Biochemist: Our target is a C_GCAxxG_C_C family protein from Rhodospirillales, and the binder is an antibody Fv, numbered sequentially along each chain.

Target: MSERIETAIEIFGPENCNCSQAVAVAFGEDVGMEKPMAMDVARGFGGGIGRFGLTCGAVTGALMILGLKVSKDEPDEKKAKAKAYEMAGEFRTKFEARHGTMECKSLVGIDLSTEEGKKLNDEKKITRTLCPDFVRTAAEILDDMV

Starting design: VH: QVQLQESGPGLVAPSQSLSITCTVSGFPLILNNVNWVRQPPGKGLEWLGMIWPAGRTSYNSALKSRLSISKDNSKSQVFLKMNSLHTDDTARYYCARTKGGETNYWGQGTTLTVSS VL: DIVLTQSPASLSASVGETVTITCRASGNIFNLLAWYQQKQGKSPQLLVYSGSKLADGVPSRFSGSGSGTQYSLKINSLQPEDFGSYYCQHVGAKSSTFGGGTKLEIK

In silico complex, binder last:
Amino acid sequence: MSERIETAIEIFGPENCNCSQAVAVAFGEDVGMEKPMAMDVARGFGGGIGRFGLTCGAVTGALMILGLKVSKDEPDEKKAKAKAYEMAGEFRTKFEARHGTMECKSLVGIDLSTEEGKKLNDEKKITRTLCPDFVRTAAEILDDMV
Amino acid sequence: QVQLQESGPGLVAPSQSLSITCTVSGFPLILNNVNWVRQPPGKGLEWLGMIWPAGRTSYNSALKSRLSISKDNSKSQVFLKMNSLHTDDTARYYCARTKGGETNYWGQGTTLTVSS
Amino acid sequence: DIVLTQSPASLSASVGETVTITCRASGNIFNLLAWYQQKQGKSPQLLVYSGSKLADGVPSRFSGSGSGTQYSLKINSLQPEDFGSYYCQHVGAKSSTFGGGTKLEIK
């Protein structure tokens, strides 16, 4: 249980892994997604979808895992969609209770899509300091749901 | 050692403003949430608001127009300001740290009396 | 906004008894509920978070349970140090609320 959480933290960062990749890789095996696929599918979601400060990569990685969990458990597409939305709503509520928002730009307090934001982040290590907590939260919520 | 300590004016007249400082030690404000909670004499706890690591704030909706929370990460201080005080604002004011969904460390609180 | 209805408002019990305090939410709060103990003249102390998770250092005679809108704090085999006030709290993203409190007194 805590092993998957710690794995997500360890994956985040050192190998050019983003928050979405870290979460997807750490939980992928349990929902039938091998590491190469998890790395590929999650790649574009870093920095709040390609550094645009939208939905946090830890959240999008978690939603990929929840979607696969639903597919594993529920073969009827109409019921699968309803269940996936219900689980996404629960995840959102829990993540926002911990961090106030799912928006990357708001979570880190800088706009990574601008040169000024990139420079500030490089100087002050803002995402390296804050984002491990978002990955941990997403992993902790998933650990209870998968 | 995680510690929080509130300091404030003690006594304030109605219609004036309150300023309370929460000084923290043992944890960095950049990684932790800090809440403000008050308790009128003989009554229950009331959440006032909080400040998130990156500086965003959330407020009790009934009090939002009178509240302002800010912080100075380098001084390890969180500030609560409240305008247009009423006698009903008489209470003990606490700051408290939340980490990982746990609000597990509280200051001792400071008493504010609003009286003419 | 979520409203918490905590009951009973006061409760008398003897050492060794088991008591249950309840907290009802006006809508589903997804186990985002904490329980606190407050002894007279002291700051609140966290007992339970996330509905059922025991905070570090809290005796195992305390337990939280519930889901959806209905939550309970149970104290098995009351000890002298357990008398005081108890509060539930919903922890939400935009706001947080406390229950009205329960005063637990020695009989």
């Amino acid at each position: 249980m805590s092993e998957r959480i710690e794995t997500a933290i360890e994956i985040f960062g050192p190998e050019n892994c983003n928050c979405s990749q870290a979460v997807a890789v750490a939980f992928g095996e349990d929902v039938g997604m091998e590491k190469p696929m998890a790395m590929d599918v999650a790649r574009g979601f870093g920095g709040g979808i390609g550094r645009f400060g939208l939905t946090c990569g830890a959240v999008t990685g978690a939603l990929m895992i929840l979607g696969l969990k639903v597919s594993k458990d529920e073969p009827d597409e109409k019921k699968a969609k309803a269940k996936a939305y219900e689980m996404a709503g629960e995840f959102r509520t829990k993540f926002e209770a911990r961090h106030g928002t799912m928006e990357c730009k708001s979570l880190v307090g800088i706009d990574l899509s601008t040169e000024e934001g990139k420079k500030l982040n490089d100087e002050k290590k803002i995402t390296r300091t804050l984002c491990p907590d978002f990955v941990r939260t997403a992993a902790e919520i998933l650990d209870d749901m998968v | 050692q995680v510690q929080l300590q509130e300091s404030g004016p003690g006594l304030v007249a109605p219609s004036q403003s309150l300023s309370i400082t929460c000084t923290v030690s043992g944890f960095p404000l950049i990684l932790n949430n800090v809440n403000w909670v008050r308790q009128p004499p003989g009554k229950g706890l009331e959440w006032l608001g909080m400040i998130w690591p990156a500086g965003r704030t959330s407020y009790n909706s009934a009090l939002k127009s009178r509240l302002s929370i800010s912080k100075d990460n380098s001084k390890s201080q969180v500030f609560l300001k409240m305008n247009s005080l009423h006698t009903d604002d008489t209470a003990r004011y606490y700051c408290a740290r939340t980490k990982g969904g746990e609000t597990n460390y509280w200051g001792q609180g400071t008493t504010l009396t609003v009286s003419s | 906004d979520i409203v918490l209805t905590q009951s009973p408002a006061s409760l008398s019990a003897s050492v060794g008894e088991t008591v249950t305090i309840t907290c009802r939410a006006s809508g589903n709060i997804f186990n985002l509920l904490a329980w606190y103990q407050q002894k007279q003249g002291k700051s609140p102390q966290l007992l339970v978070y996330s509905g059922s998770k025991l905070a570090d250092g809290v005796p195992s005679r305390f337990s939280g349970s519930g889901s959806g809108t209905q939550y309970s704090l149970k104290i098995n085999s009351l000890q002298p140090e357990d008398f005081g006030s108890y509060y539930c709290q919903h922890v939400g993203a935009k706001s947080s609320t406390f229950g009205g409190g329960t005063k637990l007194e020695i009989k």

How does it sit?

Structural biologist: All structures and binding outcomes here are computed, not measured. Light Phe30, Leu32 and Ala93 lie along the target helix bearing Glu90, Thr93, Lys94, Glu96 and Ala97. Heavy Trp52 covers target Arg98, His99 and Gly100, while heavy Arg56 hydrogen-bonds to the backbone of target His99 and Ser106. Heavy Leu31 rests on target Thr129, and heavy Lys99 forms a salt bridge with target Asp133.

Biochemist: How does predicted affinity change with heavy p.Ser58Arg and light p.Ala93Pro?

Structural biologist: It rises, making this variant the current lead. In CDR-L3, Ala93 reaches only target Glu96, whereas proline's ring also meets Thr93 and Ala97. Heavy Arg58 grazes target Gly100, where serine has no steady contact. Broader packing plausibly helps, but either replacement could be responsible.

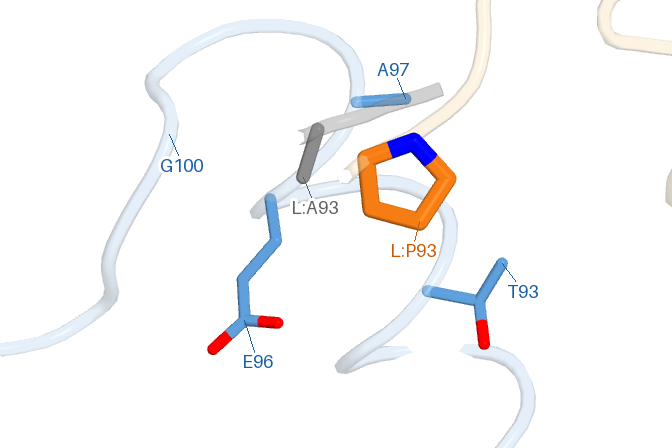
Light p.Ala93Pro beside target Thr93, Glu96 and Ala97, with the old side chain gray, the new one orange and target residues blue. Throughout, dashed lines are the polar contacts of just the one model drawn; the discussion ignores those that don't recur across predictions.

Biochemist: What do heavy p.Arg56Asn and light p.Gly92Ile do to engagement?

Structural biologist: It is predicted to be far weaker, so the current lead stays. Arg56, in CDR-H2, lies against target Thr101 and Ser106, and light Gly92 skims target Ala97. The variant cannot be placed reliably, so its contacts are unknown. Asparagine may be too short, or isoleucine too bulky for a glycine site.

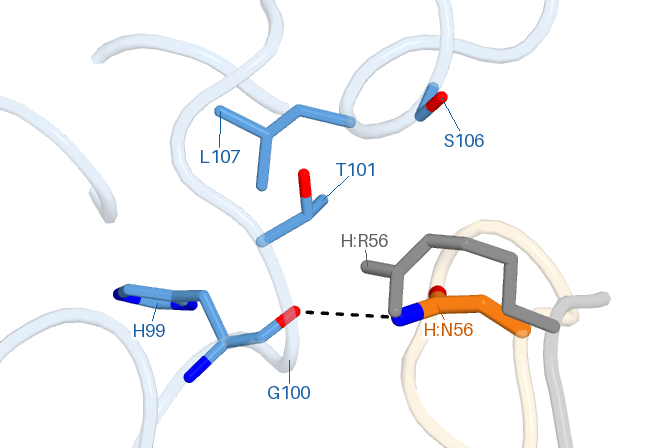
Heavy p.Arg56Asn near target Thr101 and Ser106.

Biochemist: Do light p.Phe30Met and p.Pro93Val raise binding?

Structural biologist: They don't; they are predicted to lower it, and we keep neither. Met30, in CDR-L1, retains target Glu90 and Thr93 but loses Lys94. Val93 touches the same residues as proline, so any cost there may come from losing the ring's rigidity.

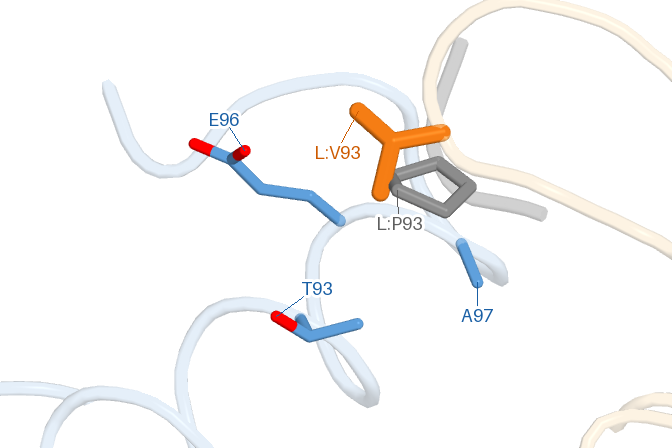
Light p.Pro93Val against target Thr93, Glu96 and Ala97.

Biochemist: What happens to binding with heavy p.Trp52Phe and p.Ala54Asn?

Structural biologist: It is expected to go up, and this becomes the current lead. Phenylalanine gives up tryptophan's hydrogen bond to the target Arg98 backbone but covers Arg98, His99 and Gly100. Asn54 trades alanine's contact with target Val108 for a hydrogen bond to the Ser106 backbone, and heavy Leu31 gains target Leu130. An amide seems well suited to that exposed backbone.

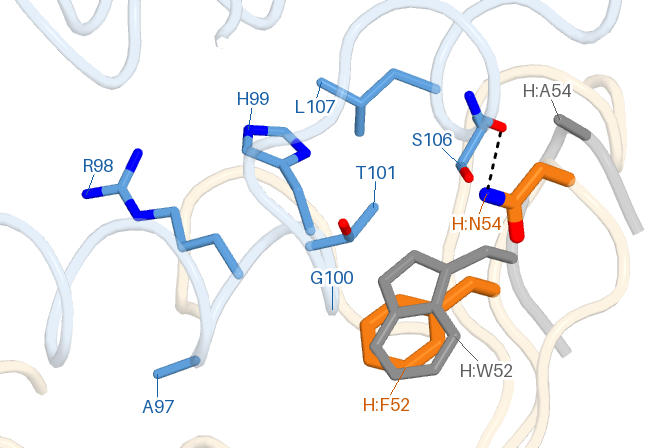
Heavy p.Trp52Phe and p.Ala54Asn by target Arg98, His99, Gly100 and Ser106.

Biochemist: Would a variant with heavy p.Asn54Leu and p.Gly101Thr beat the current lead?

Structural biologist: Probably not; it is predicted to fall short, so both are dropped. Leu54 touches target Val108 but cannot make asparagine's hydrogen bond, and heavy Leu31 loses target Leu130. In CDR-H3, Thr101 presses on target Arg98, which glycine only brushes, but that apparently doesn't compensate.

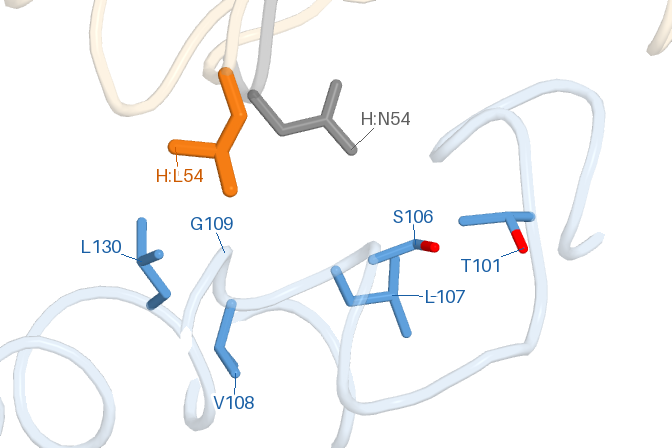
Heavy p.Asn54Leu near target Ser106, Val108 and Leu130.

Biochemist: Do heavy p.Glu102Lys and light p.Phe30Leu cost us anything?

Structural biologist: No, modelled binding improves, and both join the current lead. Leu30 meets target Glu90 and Thr93, as phenylalanine does by this stage. Neither residue at heavy 102 touches the target steadily, so contacts don't explain the gain. The charge reversal might favor an acidic target surface from a distance.

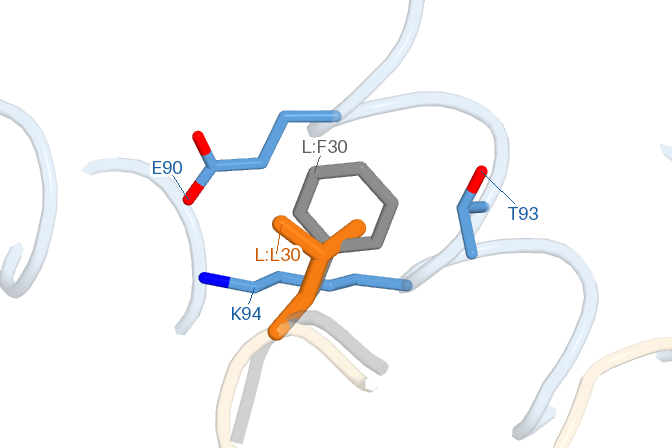
Light p.Phe30Leu beside target Glu90, Thr93 and Lys94.

Biochemist: Describe the effect of heavy p.Phe52Trp and p.Arg58Ser.

Structural biologist: Predicted affinity falls, so Phe52 and Arg58 stay. Tryptophan adds target Ala97 and Arg98 to the His99 and Gly100 contacts. But serine loses the hydrogen bond that Arg58 now makes to the target Gly100 backbone, and heavy Arg56 loses its bond to target Ser106. Those bonds may outweigh the extra packing.

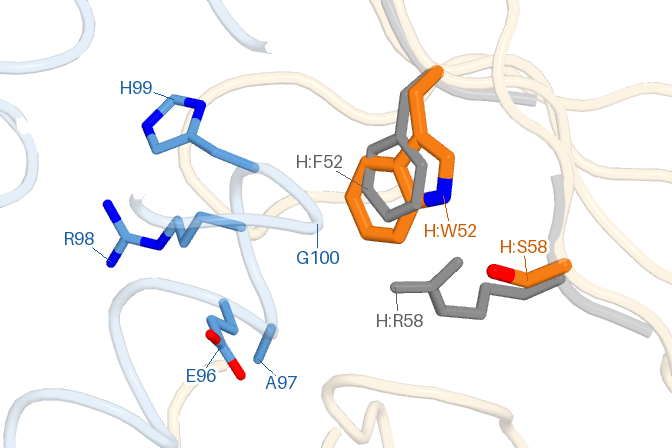
Heavy p.Phe52Trp and p.Arg58Ser along target Ala97 to Gly100.

Biochemist: What would heavy p.Phe52Asn and light p.Leu32Phe mean for engagement?

Structural biologist: A severe weakening is predicted, and neither is kept. Phe52 covers target His99 and Gly100, and Leu32 fits against target Lys94 and Ala97. No dependable pose emerges for the variant. Removing the heavy-chain ring could strip away packing, while adding one in CDR-L1 could crowd the helix.

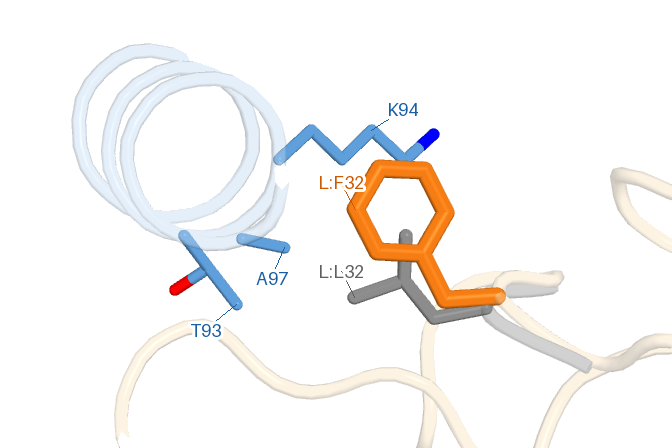
Light p.Leu32Phe by target Thr93, Lys94 and Ala97, with the variant laid onto the earlier design's pose.

Biochemist: Is binding raised by heavy p.Ile30Val and p.Phe52Met?

Structural biologist: No, predicted binding drops sharply, and the current lead stands. In CDR-H1, valine grazes target Leu130 just as isoleucine does. Met52 keeps target Gly100 but loses His99, suggesting that a flexible chain substitutes poorly for a flat ring.

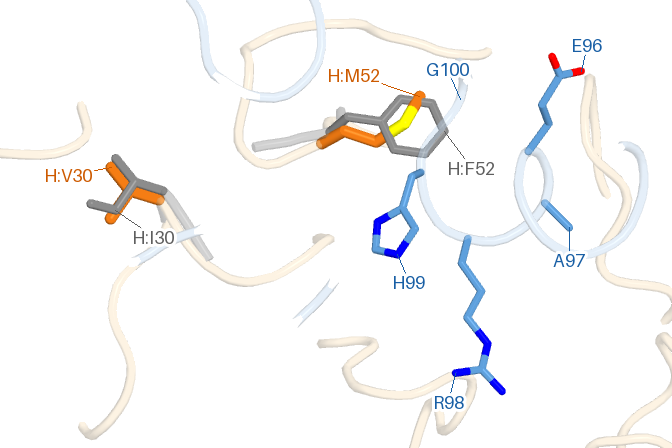
Heavy p.Phe52Met and p.Ile30Val, with target Glu96 to Gly100.

Biochemist: Where does binding go with heavy p.Pro53Ala, heavy p.Arg56Ile and light p.Val91Leu?

Structural biologist: It is computed to go up, and all three enter the current lead. Ile56 exchanges arginine's hydrogen bond to target Ser106 for packing on Gly100 and Thr101. Heavy Asn54 switches from the target Ser106 backbone to that of His99 and adds Leu107, while heavy Phe52 regains target Arg98. Heavy 53 stays clear of the target, and light 91 still only skims target Ala97. CDR-H2 may settle more snugly, though no single replacement can be credited.

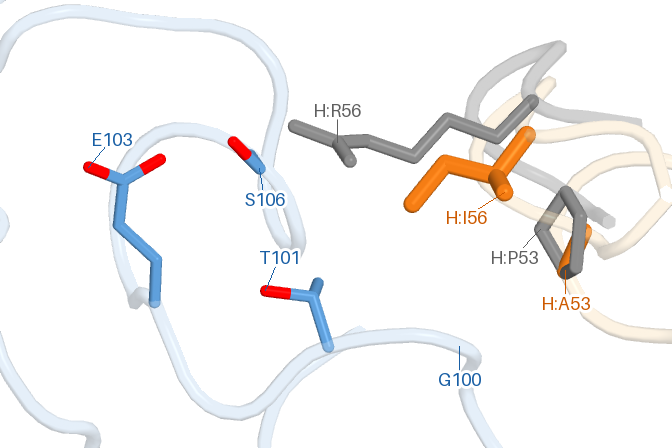
Heavy p.Arg56Ile and p.Pro53Ala near target Gly100, Thr101 and Ser106.

Biochemist: If built, would light p.Leu32Tyr with p.Lys53His outdo the current lead?

Structural biologist: Probably not; it is predicted to bind less well, so we discard it. Tyr32 keeps leucine's contacts with target Lys94 and Ala97 and adds a hydrogen bond to the Lys94 backbone. In CDR-L2, however, the mostly uncharged histidine loses lysine's salt bridge to target Asp144, which may matter more.

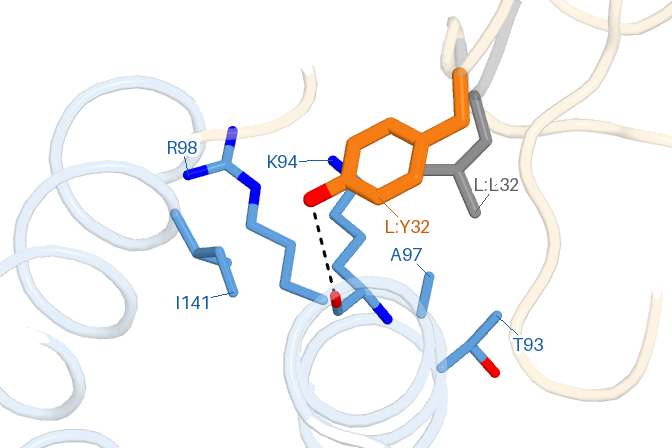
Light p.Leu32Tyr against target Lys94 and Ala97.

Biochemist: Is there a price for heavy p.Gly100Asp and light p.Leu91His?

Structural biologist: No, predicted binding holds about level, and the current lead is unchanged. Gly100 brushes target Arg98, whereas aspartate sits near the like-charged target Glu140, with no evident net penalty. His91, like leucine, hardly reaches target Ala97.

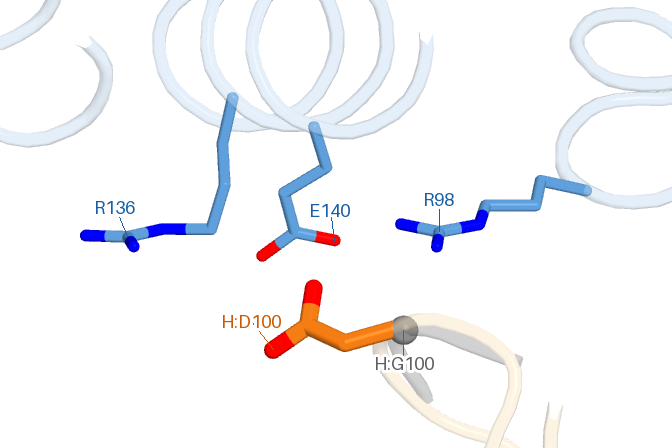
Heavy p.Gly100Asp near target Arg98, Arg136 and Glu140.

Biochemist: How does affinity respond to light p.Leu30Val and p.Leu91Ile?

Structural biologist: Predicted affinity holds roughly steady, so both leucines remain. Val30 keeps target Glu90 and swaps Thr93 for Lys94, while light Leu32 picks up target Thr93. Ile91 stays at the fringe of target Ala97. The packing seems merely redistributed.

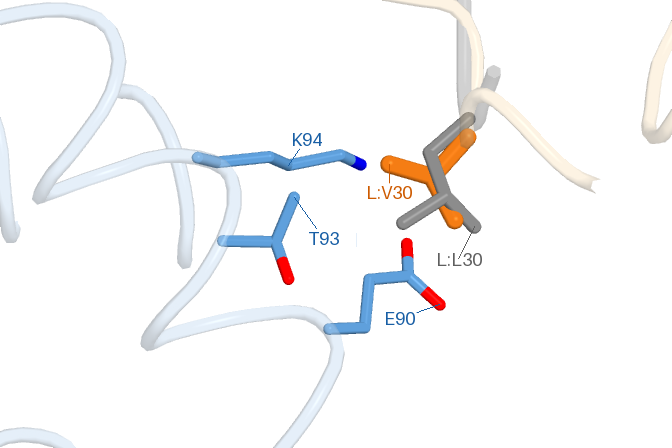
Light p.Leu30Val beside target Glu90, Thr93 and Lys94.

Biochemist: Predict engagement with heavy p.Leu31Ile, light p.Leu32Phe and light p.Lys53Arg.

Structural biologist: It is expected to be much weaker, and none is adopted. Leu31 rests on target Thr129 and Leu130, but isoleucine, branching closer to the backbone, loses the first and only grazes the second. Phe32 adds target Thr93, and Arg53 preserves the salt bridge to target Asp144. The lost packing is a suspect, as is the ring, since every variant with an aromatic at light 32 fares worse, always alongside other replacements.

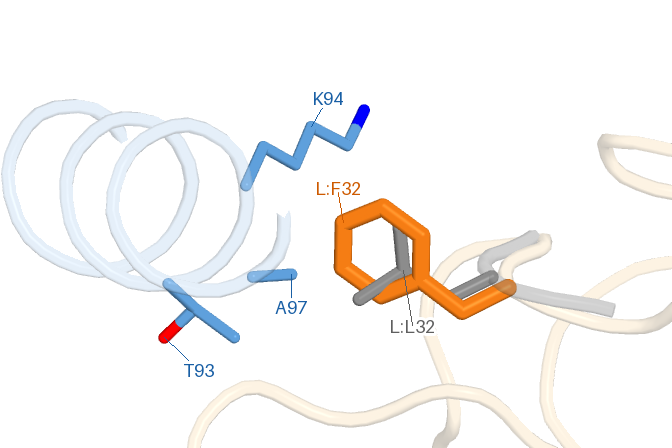
Light p.Leu32Phe against target Thr93, Lys94 and Ala97.

Biochemist: Which design comes out best overall?

Structural biologist: The current lead, which is predicted to bind far better than the start, with a confidently modelled interface.

Final design: VH: QVQLQESGPGLVAPSQSLSITCTVSGFPLILNNVNWVRQPPGKGLEWLGMIFANGITRYNSALKSRLSISKDNSKSQVFLKMNSLHTDDTARYYCARTKGGKTNYWGQGTTLTVSS VL: DIVLTQSPASLSASVGETVTITCRASGNILNLLAWYQQKQGKSPQLLVYSGSKLADGVPSRFSGSGSGTQYSLKINSLQPEDFGSYYCQHLGPKSSTFGGGTKLEIK

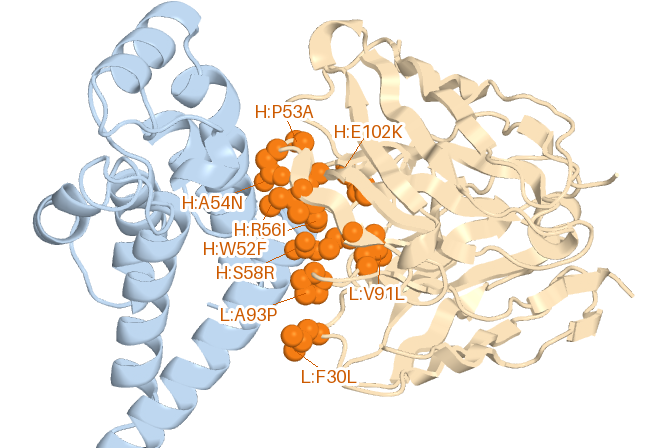
The whole final complex, with the target pale blue, the binder pale orange and side chains that differ from the start as orange spheres.

Biochemist: So what does this target want?

Structural biologist: Over target Arg98 to Thr101, the predictions favor an aromatic at heavy 52, with phenylalanine in the best design, and isoleucine at heavy 56. Around them, heavy Asn33, Asn54 and Arg58 donate hydrogen bonds to the backbone of target Arg98, His99 and Gly100 respectively. The target helix from Glu90 to Ala97 suits compact nonpolar side chains: leucine or valine at light 30, leucine at light 32 and proline at light 93. Heavy Leu31 covers target Thr129 and Leu130, while heavy Lys99 and light Lys53 pair with target Asp133 and Asp144.

Since replacements come in groups, the cautions are inferences. The predictions favor keeping the ring at heavy 52, the hydrogen-bond donors at heavy 54 and 58 and the charge at light 53, and avoiding aromatics at light 32, isoleucine at heavy 31, and asparagine at heavy 56 paired with bulk at light 92.